# Tuning a minibinder against a Pseudorhizobium CrpP-related protein

The starting design was a 94-residue helical minibinder that rested its first two helices on a largely helical face of a CrpP-related protein from Pseudorhizobium.

Target sequence, possibly one domain of the protein: MVARTLESTNKTDRPVAYTLLEMLLTYQDEGMIARSRGFGFDTNPFLVKERLPQTTGEPVGDWRQKAEAWLFGWLLENAWTTEFD

Starting binder: SKKLIKKLAKNFKKIFAELQPSKPTLIASLLLLRRMFEKMGEENPDEEIIEFLEDMIEDAEENSEEYSEEYIEDLKEILKEMKEELEEEEEEED

Structure prediction before any mutation:
Amino acid sequence: MVARTLESTNKTDRPVAYTLLEMLLTYQDEGMIARSRGFGFDTNPFLVKERLPQTTGEPVGDWRQKAEAWLFGWLLENAWTTEFD
Amino acid sequence: SKKLIKKLAKNFKKIFAELQPSKPTLIASLLLLRRMFEKMGEENPDEEIIEFLEDMIEDAEENSEEYSEEYIEDLKEILKEMKEELEEEEEEED
Repeated sequence: MVARTLESTNKTDRPVAYTLLEMLLTYQDEGMIARSRGFGFDTNPFLVKERLPQTTGEPVGDWRQKAEAWLFGWLLENAWTTEFD
Repeated sequence: SKKLIKKLAKNFKKIFAELQPSKPTLIASLLLLRRMFEKMGEENPDEEIIEFLEDMIEDAEENSEEYSEEYIEDLKEILKEMKEELEEEEEEED
């Protein structure tokens, strides 16, 4: 998968912009770190009232991808941890 | 090593099946997997991701009632885009 530094002007419904991907990767890392420190998935920072789209006006899709990214990282670390008991 | 790479792919597969994330998160997660393959010394990380996606699509279609149509379509779109990029890179090397 080749990442680009700018959003493509290509009209073929291109992949997500590179800066968005790096942001989602950062949230995945934060989820992994939270799990490694013993925090539950209920501590997802995007689920607090102040971050919800009905509070911020953020489009639901933009919010959802961030919440999903964090949860993905948490689950990945959780799977790794439980396999090595 | 091959054992660790297979284990990592298995964990990603389970999480993808559980979350069926939106396309942007799916792409970010695949990029994370690709980067992990590279750190583990995989010679052909892009081909490994393609094989991973092919396996996931096959499994999803065999158990289609457990997966959203949007998720399956997103997997297929990502696979198509990756194959096109890999083909373009091969042509440029010639």

Binder helix 1 lay along the target's Phe72, Leu75, Leu76 and Trp80, and the following loop hydrogen-bonded to target Glu68. Helix 2 covered the target's Leu21, Leu24, Leu25 and Gln28, while helix 4 reached its N-terminus.

Every structure and binding outcome here was predicted, with nothing measured. Each candidate was built from, and compared with, the best design so far, called the template. Substitutions always refer to the binder.

## 1. Pro21→Ala/Arg35→Tyr

Pro21, in the loop, grazed target Glu68, and Arg35 on helix 2 formed a salt bridge with target Glu22. The pair was predicted to impair binding severely. Ala21 settled against that Glu68, but Tyr35 found no steady partner. Losing the charge pair is a plausible cause, although removing proline may also have loosened the loop.

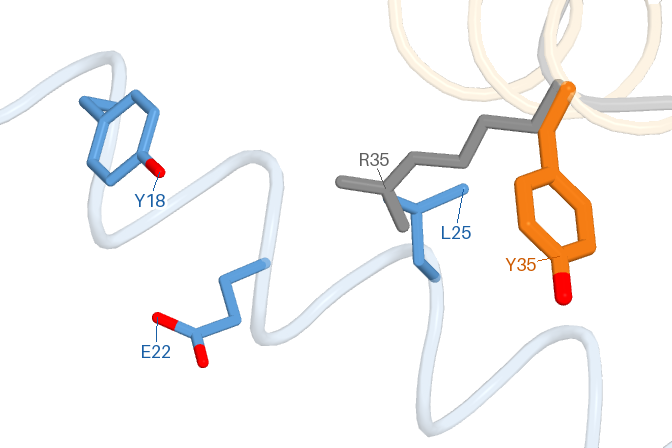
Arg35→Tyr, with the old side chain in gray, the new one in orange, and target Tyr18, Glu22 and Leu25 in blue. These views use one predicted model apiece and draw its polar contacts as dashes; the text goes by what most predictions agree on, which may be fewer bonds.

## 2. Phe12→Leu/Glu85→Gln

Phe12 on helix 1 lay against target Phe72 and Leu76, and Glu85 on helix 4 against target Val2. Predicted affinity was far lower, and the binder could not be placed reliably. With no contacts to inspect, the loss of an aromatic ring from the hydrophobic patch is only a suspect.

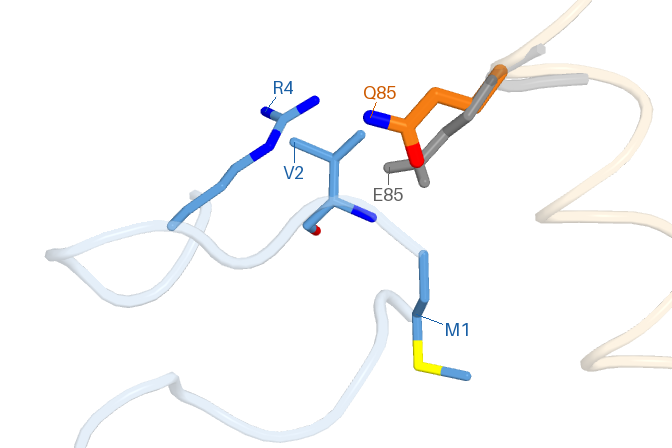
Glu85→Gln, overlaid on the template's pose, with target Met1, Val2 and Arg4.

## 3. Glu81→Asp/Met82→Ser/Glu85→Ser

On helix 4, Glu81 had no stable partner, Met82 touched target Met1, and Glu85 touched target Val2. Predicted affinity was essentially unchanged. Ser82 met target Val2, and Ser85 hydrogen-bonded to the target's Thr5 and Met1 backbone, while binder Asn11 lost its bond to target Glu83. Gains and losses may have cancelled.

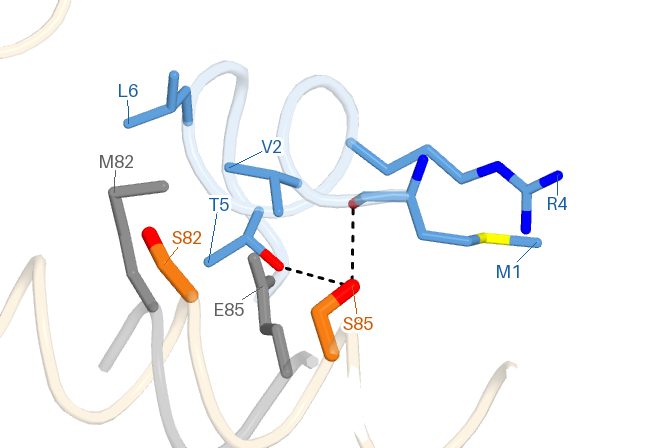
Met82→Ser/Glu85→Ser beside target Met1, Val2, Arg4, Thr5 and Leu6.

## 4. Pro24→Ser/Ile27→Gln/Leu31→Lys

Along helix 2, Pro24 contacted target Gln65, Ile27 target Leu21, and Leu31 target Leu21 and Leu25. This candidate had lower predicted affinity. Ser24 gained a hydrogen bond to target Gln65 and Gln27 stayed on target Leu21, but Lys31 kept only target Leu25. Polar side chains probably made a poorer cover for these leucines.

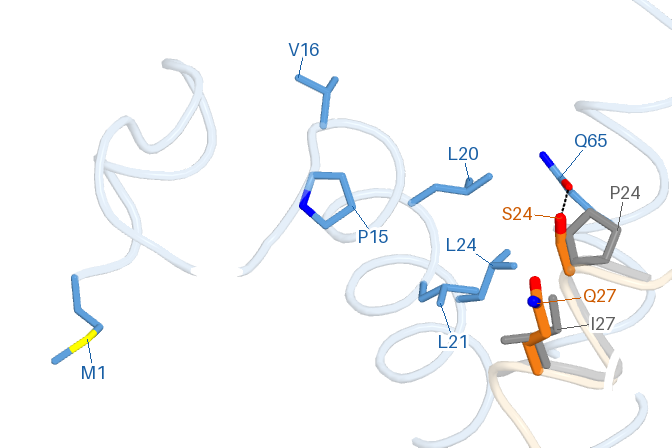
Pro24→Ser/Ile27→Gln with target Met1, Pro15, Val16, Leu20, Leu21, Leu24 and Gln65.

## 5. Leu19→Ala/Met82→Tyr

Leu19 on helix 1 nestled among target Leu71, Phe72 and Leu75, while Met82 touched target Met1. These substitutions were predicted to impair binding greatly, and no trustworthy bound arrangement emerged. Alanine was probably too short to fill leucine's place, though the bulky tyrosine could have contributed.

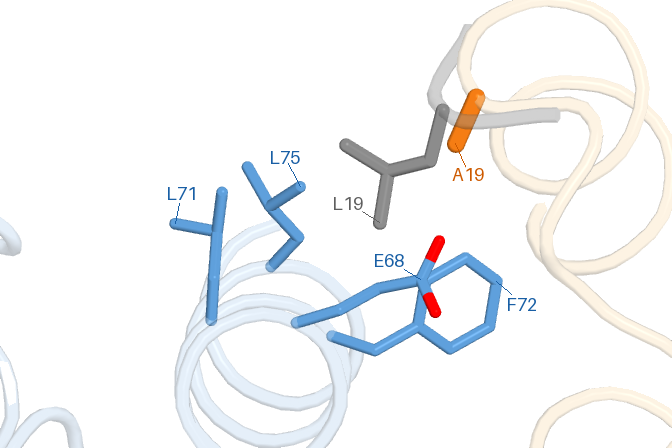
Leu19→Ala near target Glu68, Leu71, Phe72 and Leu75.

## 6. Asn11→Val/Thr25→Val

Asn11 on helix 1 touched target Ala79 and hydrogen-bonded to target Glu83. Thr25 on helix 2 bonded to the target's Glu68 and Gln65 backbone, and also touched its Ala69. The two valines were predicted to improve binding, and this became the template.

Val11 rested on target Phe84, and Val25 on target Gln65 and Glu68. Valine is shaped like threonine but has no hydroxyl to strip of water, so cheaper burial may have outweighed the lost hydrogen bonds. Neither substitution was tested alone.

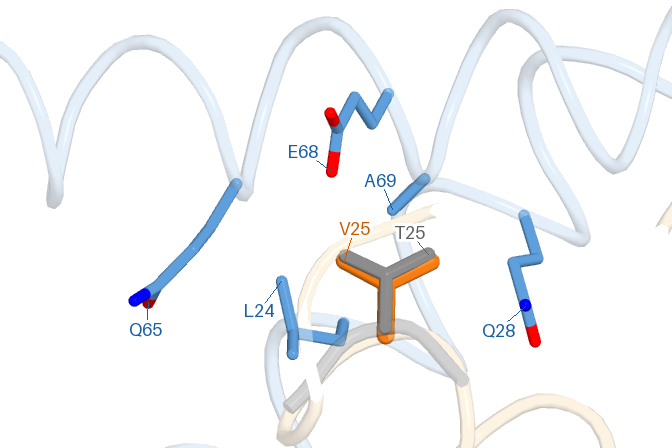
Thr25→Val among target Leu24, Gln28, Gln65, Glu68 and Ala69.

## 7. Ala28→Gly/Glu85→Asp/Leu86→Phe

In the new template, Ala28 on helix 2 sat against target Leu24, Glu85 hydrogen-bonded to target Thr5, and Leu86 brushed target Val2. Predicted affinity fell sharply. Gly28 made only glancing contacts, Asp85 still bonded to target Thr5, and Phe86 had no lasting partner. Glycine may have both left a gap and destabilized the helix, but the helix 4 changes cannot be excluded.

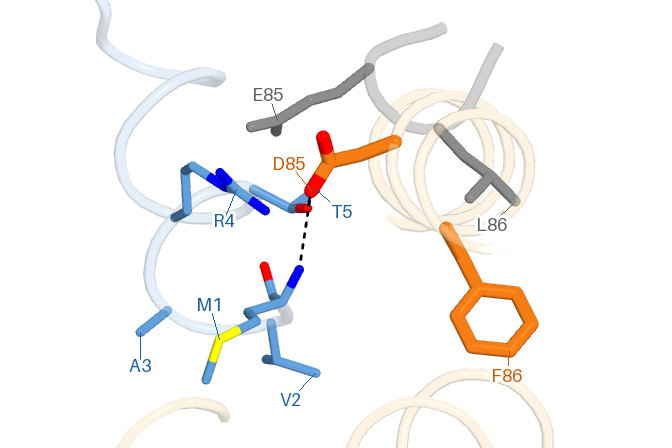
Glu85→Asp/Leu86→Phe beside target Met1 through Thr5.

## 8. Pro21→Ser/Glu88→Ile

Pro21 skimmed target Glu68, and Glu88 on helix 4 had no consistent contact. Predicted binding stayed about level. Ser21 remained marginal and Ile88 unengaged. Binder Ser22 lost its hydrogen bonds to target Glu68, which suggests that those bonds contributed little net stability.

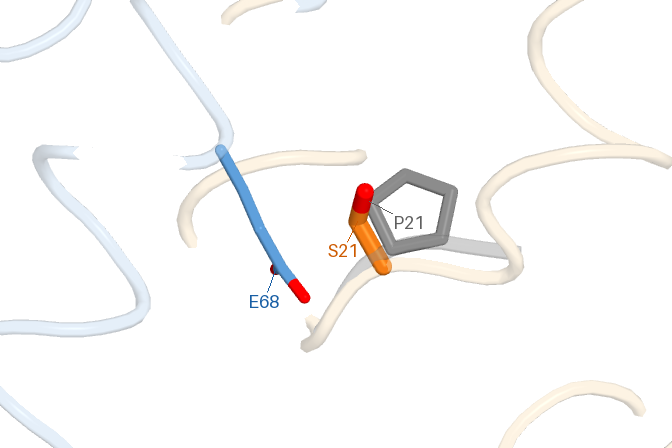
Pro21→Ser next to target Glu68.

## 9. Leu32→Phe/Leu86→Gly

Leu32 on helix 2 lightly touched target Leu25, Gln28, Met32 and Leu76, and Leu86 grazed target Val2. The combination was predicted to impair binding. Phe32 pressed against target Met32 and Leu76, while Gly86 made no steady contact. The added packing does not explain the decline; crowding by the ring or a glycine-weakened helix 4 might.

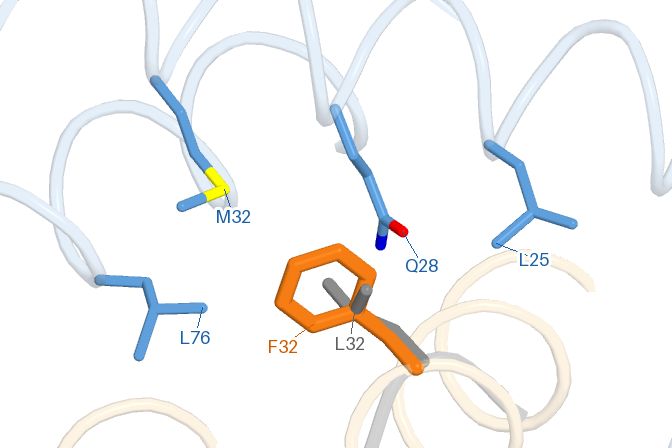
Leu32→Phe with target Leu25, Gln28, Met32 and Leu76.

## 10. Ala28→Leu/Glu85→Asp

Ala28 contacted target Leu24, and Glu85 bonded to the side chain and backbone of target Thr5. Predicted affinity came out lower. Leu28 reached target Leu24, Leu25 and Gln28, but Asp85 lost the hydrogen bonds. Binder Ile27 also left target Leu21, and binder Leu4 left target Trp80, hinting that the larger residue at 28 wedged the surfaces apart.

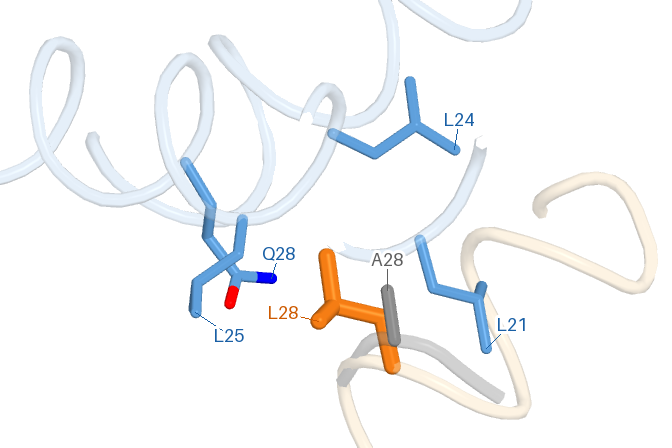
Ala28→Leu facing target Leu21, Leu24, Leu25 and Gln28.

## 11. Glu42→Val/Glu90→Leu

Neither Glu42, in a loop, nor Glu90, on helix 4, engaged the target steadily. The substitutions made no appreciable difference to predicted affinity. Both new side chains also stayed out of the interface, so their hydrophobic surface presumably had nothing on the target to bury against.

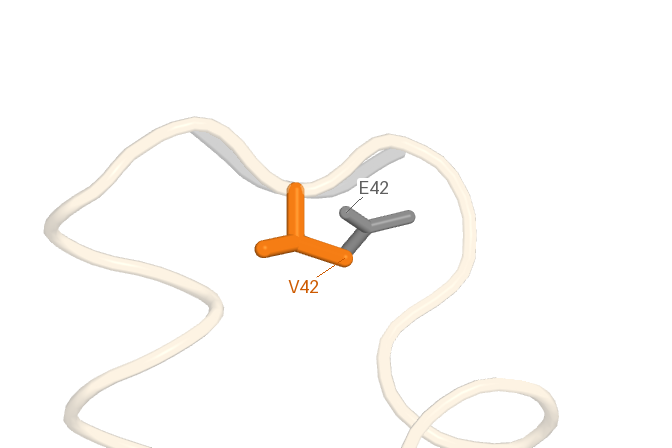
Glu42→Val, with no target residue near enough to draw.

## 12. Val11→Tyr/Leu32→Met

Val11 lay on target Phe84, and Leu32 loosely bordered target Leu25, Gln28, Met32 and Leu76. Predicted affinity roughly matched that of the template, which was retained. Tyr11 spread over target Ala79, Trp80 and Glu83, and the new methionine met target Gln28 and Met32. Both sites seemed to accept other largely nonpolar side chains without net benefit.

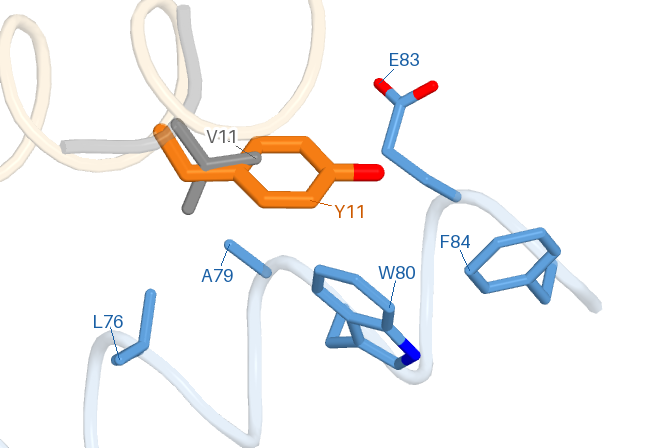
Val11→Tyr with target Leu76, Ala79, Trp80, Glu83 and Phe84.

## 13. Pro24→Asn/Glu85→Gln

Pro24 leaned on target Leu20 and Gln65, while Glu85 hydrogen-bonded to target Thr5. Predicted affinity was higher, and both substitutions were carried forward. Asn24 kept target Leu20 and added a hydrogen bond to target Gln65, which proline cannot donate. Gln85 both bonded to and lay against target Thr5.

Either amide could have supplied the gain. Since Glu85→Gln was also in candidate 2, Phe12→Leu looks the likelier cause of that earlier drop.

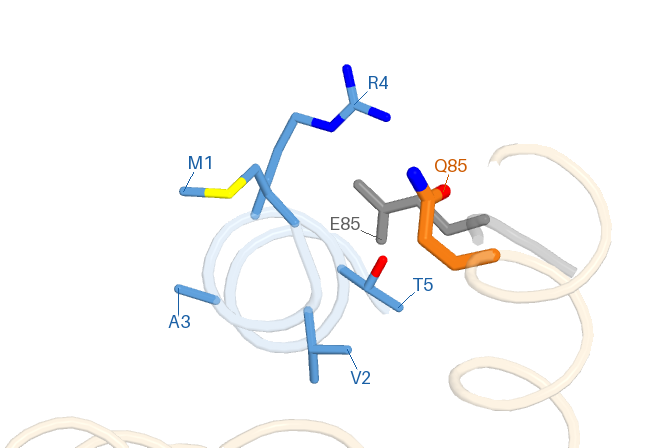
Glu85→Gln alongside target Met1 through Thr5.

## 14. Leu8→Ser/Glu89→Ala

Leu8 on helix 1 rested on target Trp80, and Glu89 on helix 4 just reached target Met1. Little changed in predicted binding, so the template stood. Ser8 only brushed the tryptophan, while Ala89 closed on target Met1. Binder Met36 picked up contact with target Trp80, possibly compensating for the missing leucine.

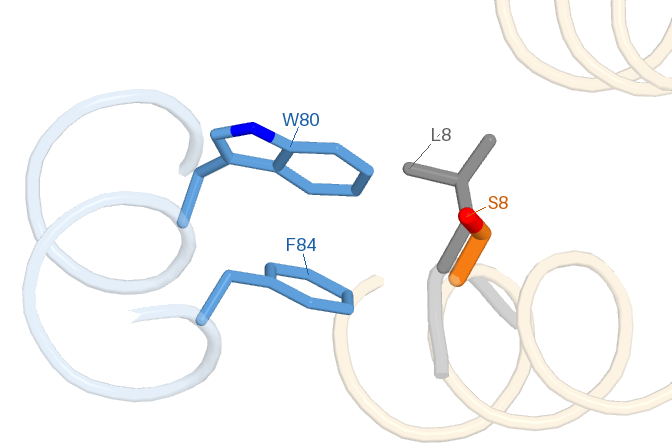
Leu8→Ser near target Trp80 and Phe84.

## 15. Ile15→Val/Ala28→Ser/Phe37→Leu

Ile15 on helix 1 contacted target Phe72, Leu75 and Leu76. On helix 2, Ala28 touched target Leu24, and Phe37 had no regular target partner. The trio was predicted to improve binding and became the template.

Val15 kept the same neighbors, and Leu37 stayed outside the interface. Ser28 retained target Leu24 and hydrogen-bonded to target Gln28. Elsewhere, binder Lys10 gained a salt bridge to target Glu83, and binder Lys7 a bond to the target's Trp80 backbone. A small hydroxyl meeting a glutamine is an attractive explanation, but a subtle repositioning of helix 1 could matter as much.

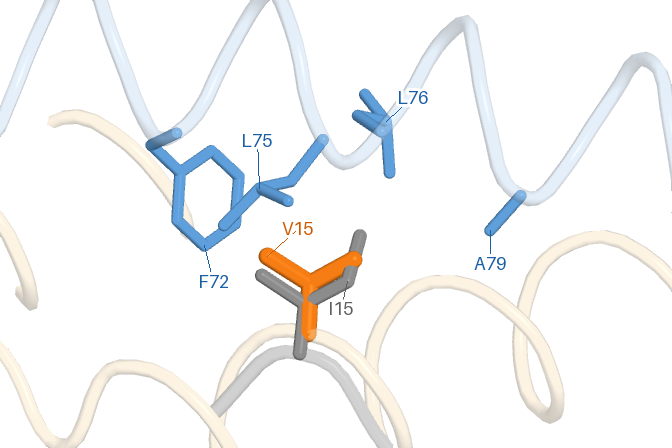
Ile15→Val against target Phe72, Leu75, Leu76 and Ala79.

## 16. Val11→Ser/Val25→Ser/Glu89→Trp

Val11 now touched target Leu76, Ala79, Trp80 and Glu83, and Val25 touched target Gln65, Glu68 and Ala69. Glu89 had no firm contact. Predicted affinity was much lower. Both serines made only faint contacts, although Trp89 reached target Met1. Read alongside candidate 6, this suggests that nonpolar bulk mattered at 11, 25 or both.

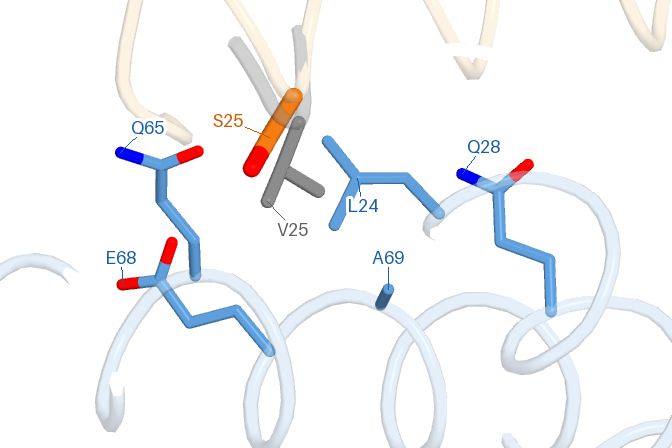
Val25→Ser among target Leu24, Gln28, Gln65, Glu68 and Ala69.

## 17. Glu38→Lys/Glu87→Lys

Glu38 on helix 2 and Glu87 on helix 4 both lacked persistent target contacts. Reversing their charges left predicted affinity about the same. Neither lysine found a partner, which probably explains the indifference, even though binder Arg35 gained a salt bridge to target Asp29.

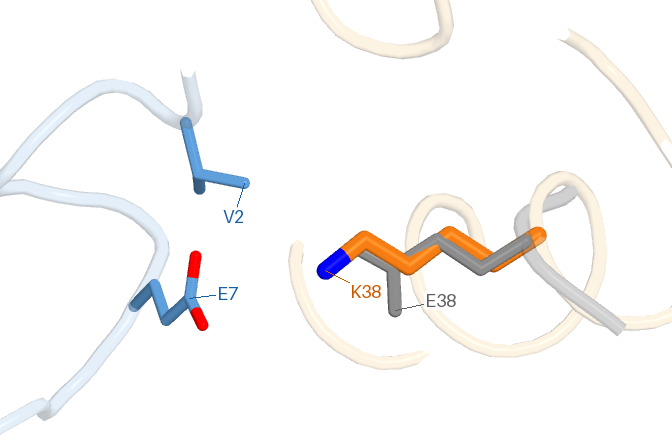
Glu38→Lys with target Val2 and Glu7.

## The final design and what this target wants

The best design was candidate 15: SKKLIKKLAKVFKKVFAELQPSKNVLISSLLLLRRMLEKMGEENPDEEIIEFLEDMIEDAEENSEEYSEEYIEDLKEILKEMKEQLEEEEEEED

It carried Asn11→Val/Ile15→Val/Pro24→Asn/Thr25→Val/Ala28→Ser/Phe37→Leu/Glu85→Gln. Its predicted affinity was far higher than that of the start, and its interface was modelled with confidence.

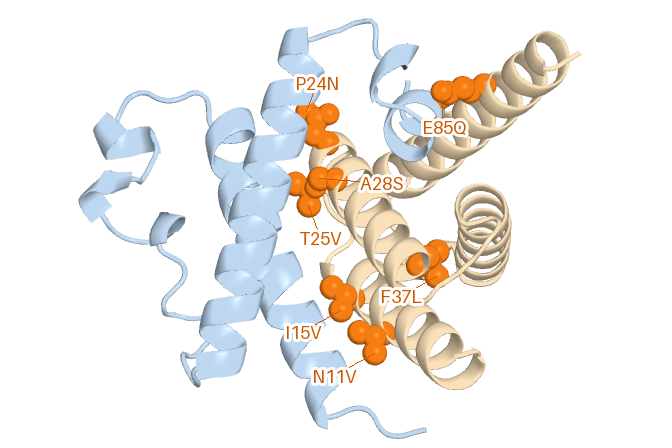
The final complex, with the target in pale blue, the binder in pale orange and the substituted side chains as orange spheres.

The predictions favored a hydrophobic stripe on helix 1 facing the target's Phe72, Leu75, Leu76 and Trp80. That meant valine or tyrosine at binder position 11, phenylalanine at 12, and branched aliphatic residues at 15 and 19. At its edge, binder Lys7 and Lys10 met target Glu83.

On helix 2, they favored nonpolar residues at 25, 27 and 31, asparagine at 24 bonding to target Gln65, a small serine at 28 bonding to target Gln28, and Arg35 paired with target Glu22. Glutamine suited position 85, which in the final model bonded to the target's Arg4 backbone.

The changes to avoid were shrinking Phe12 or Leu19, making the nonpolar helix 2 contacts polar, removing Arg35, and putting glycine or a bulky residue at 28. Changes away from the interface did little. Because substitutions always came in groups, each of these single-position preferences remains an inference.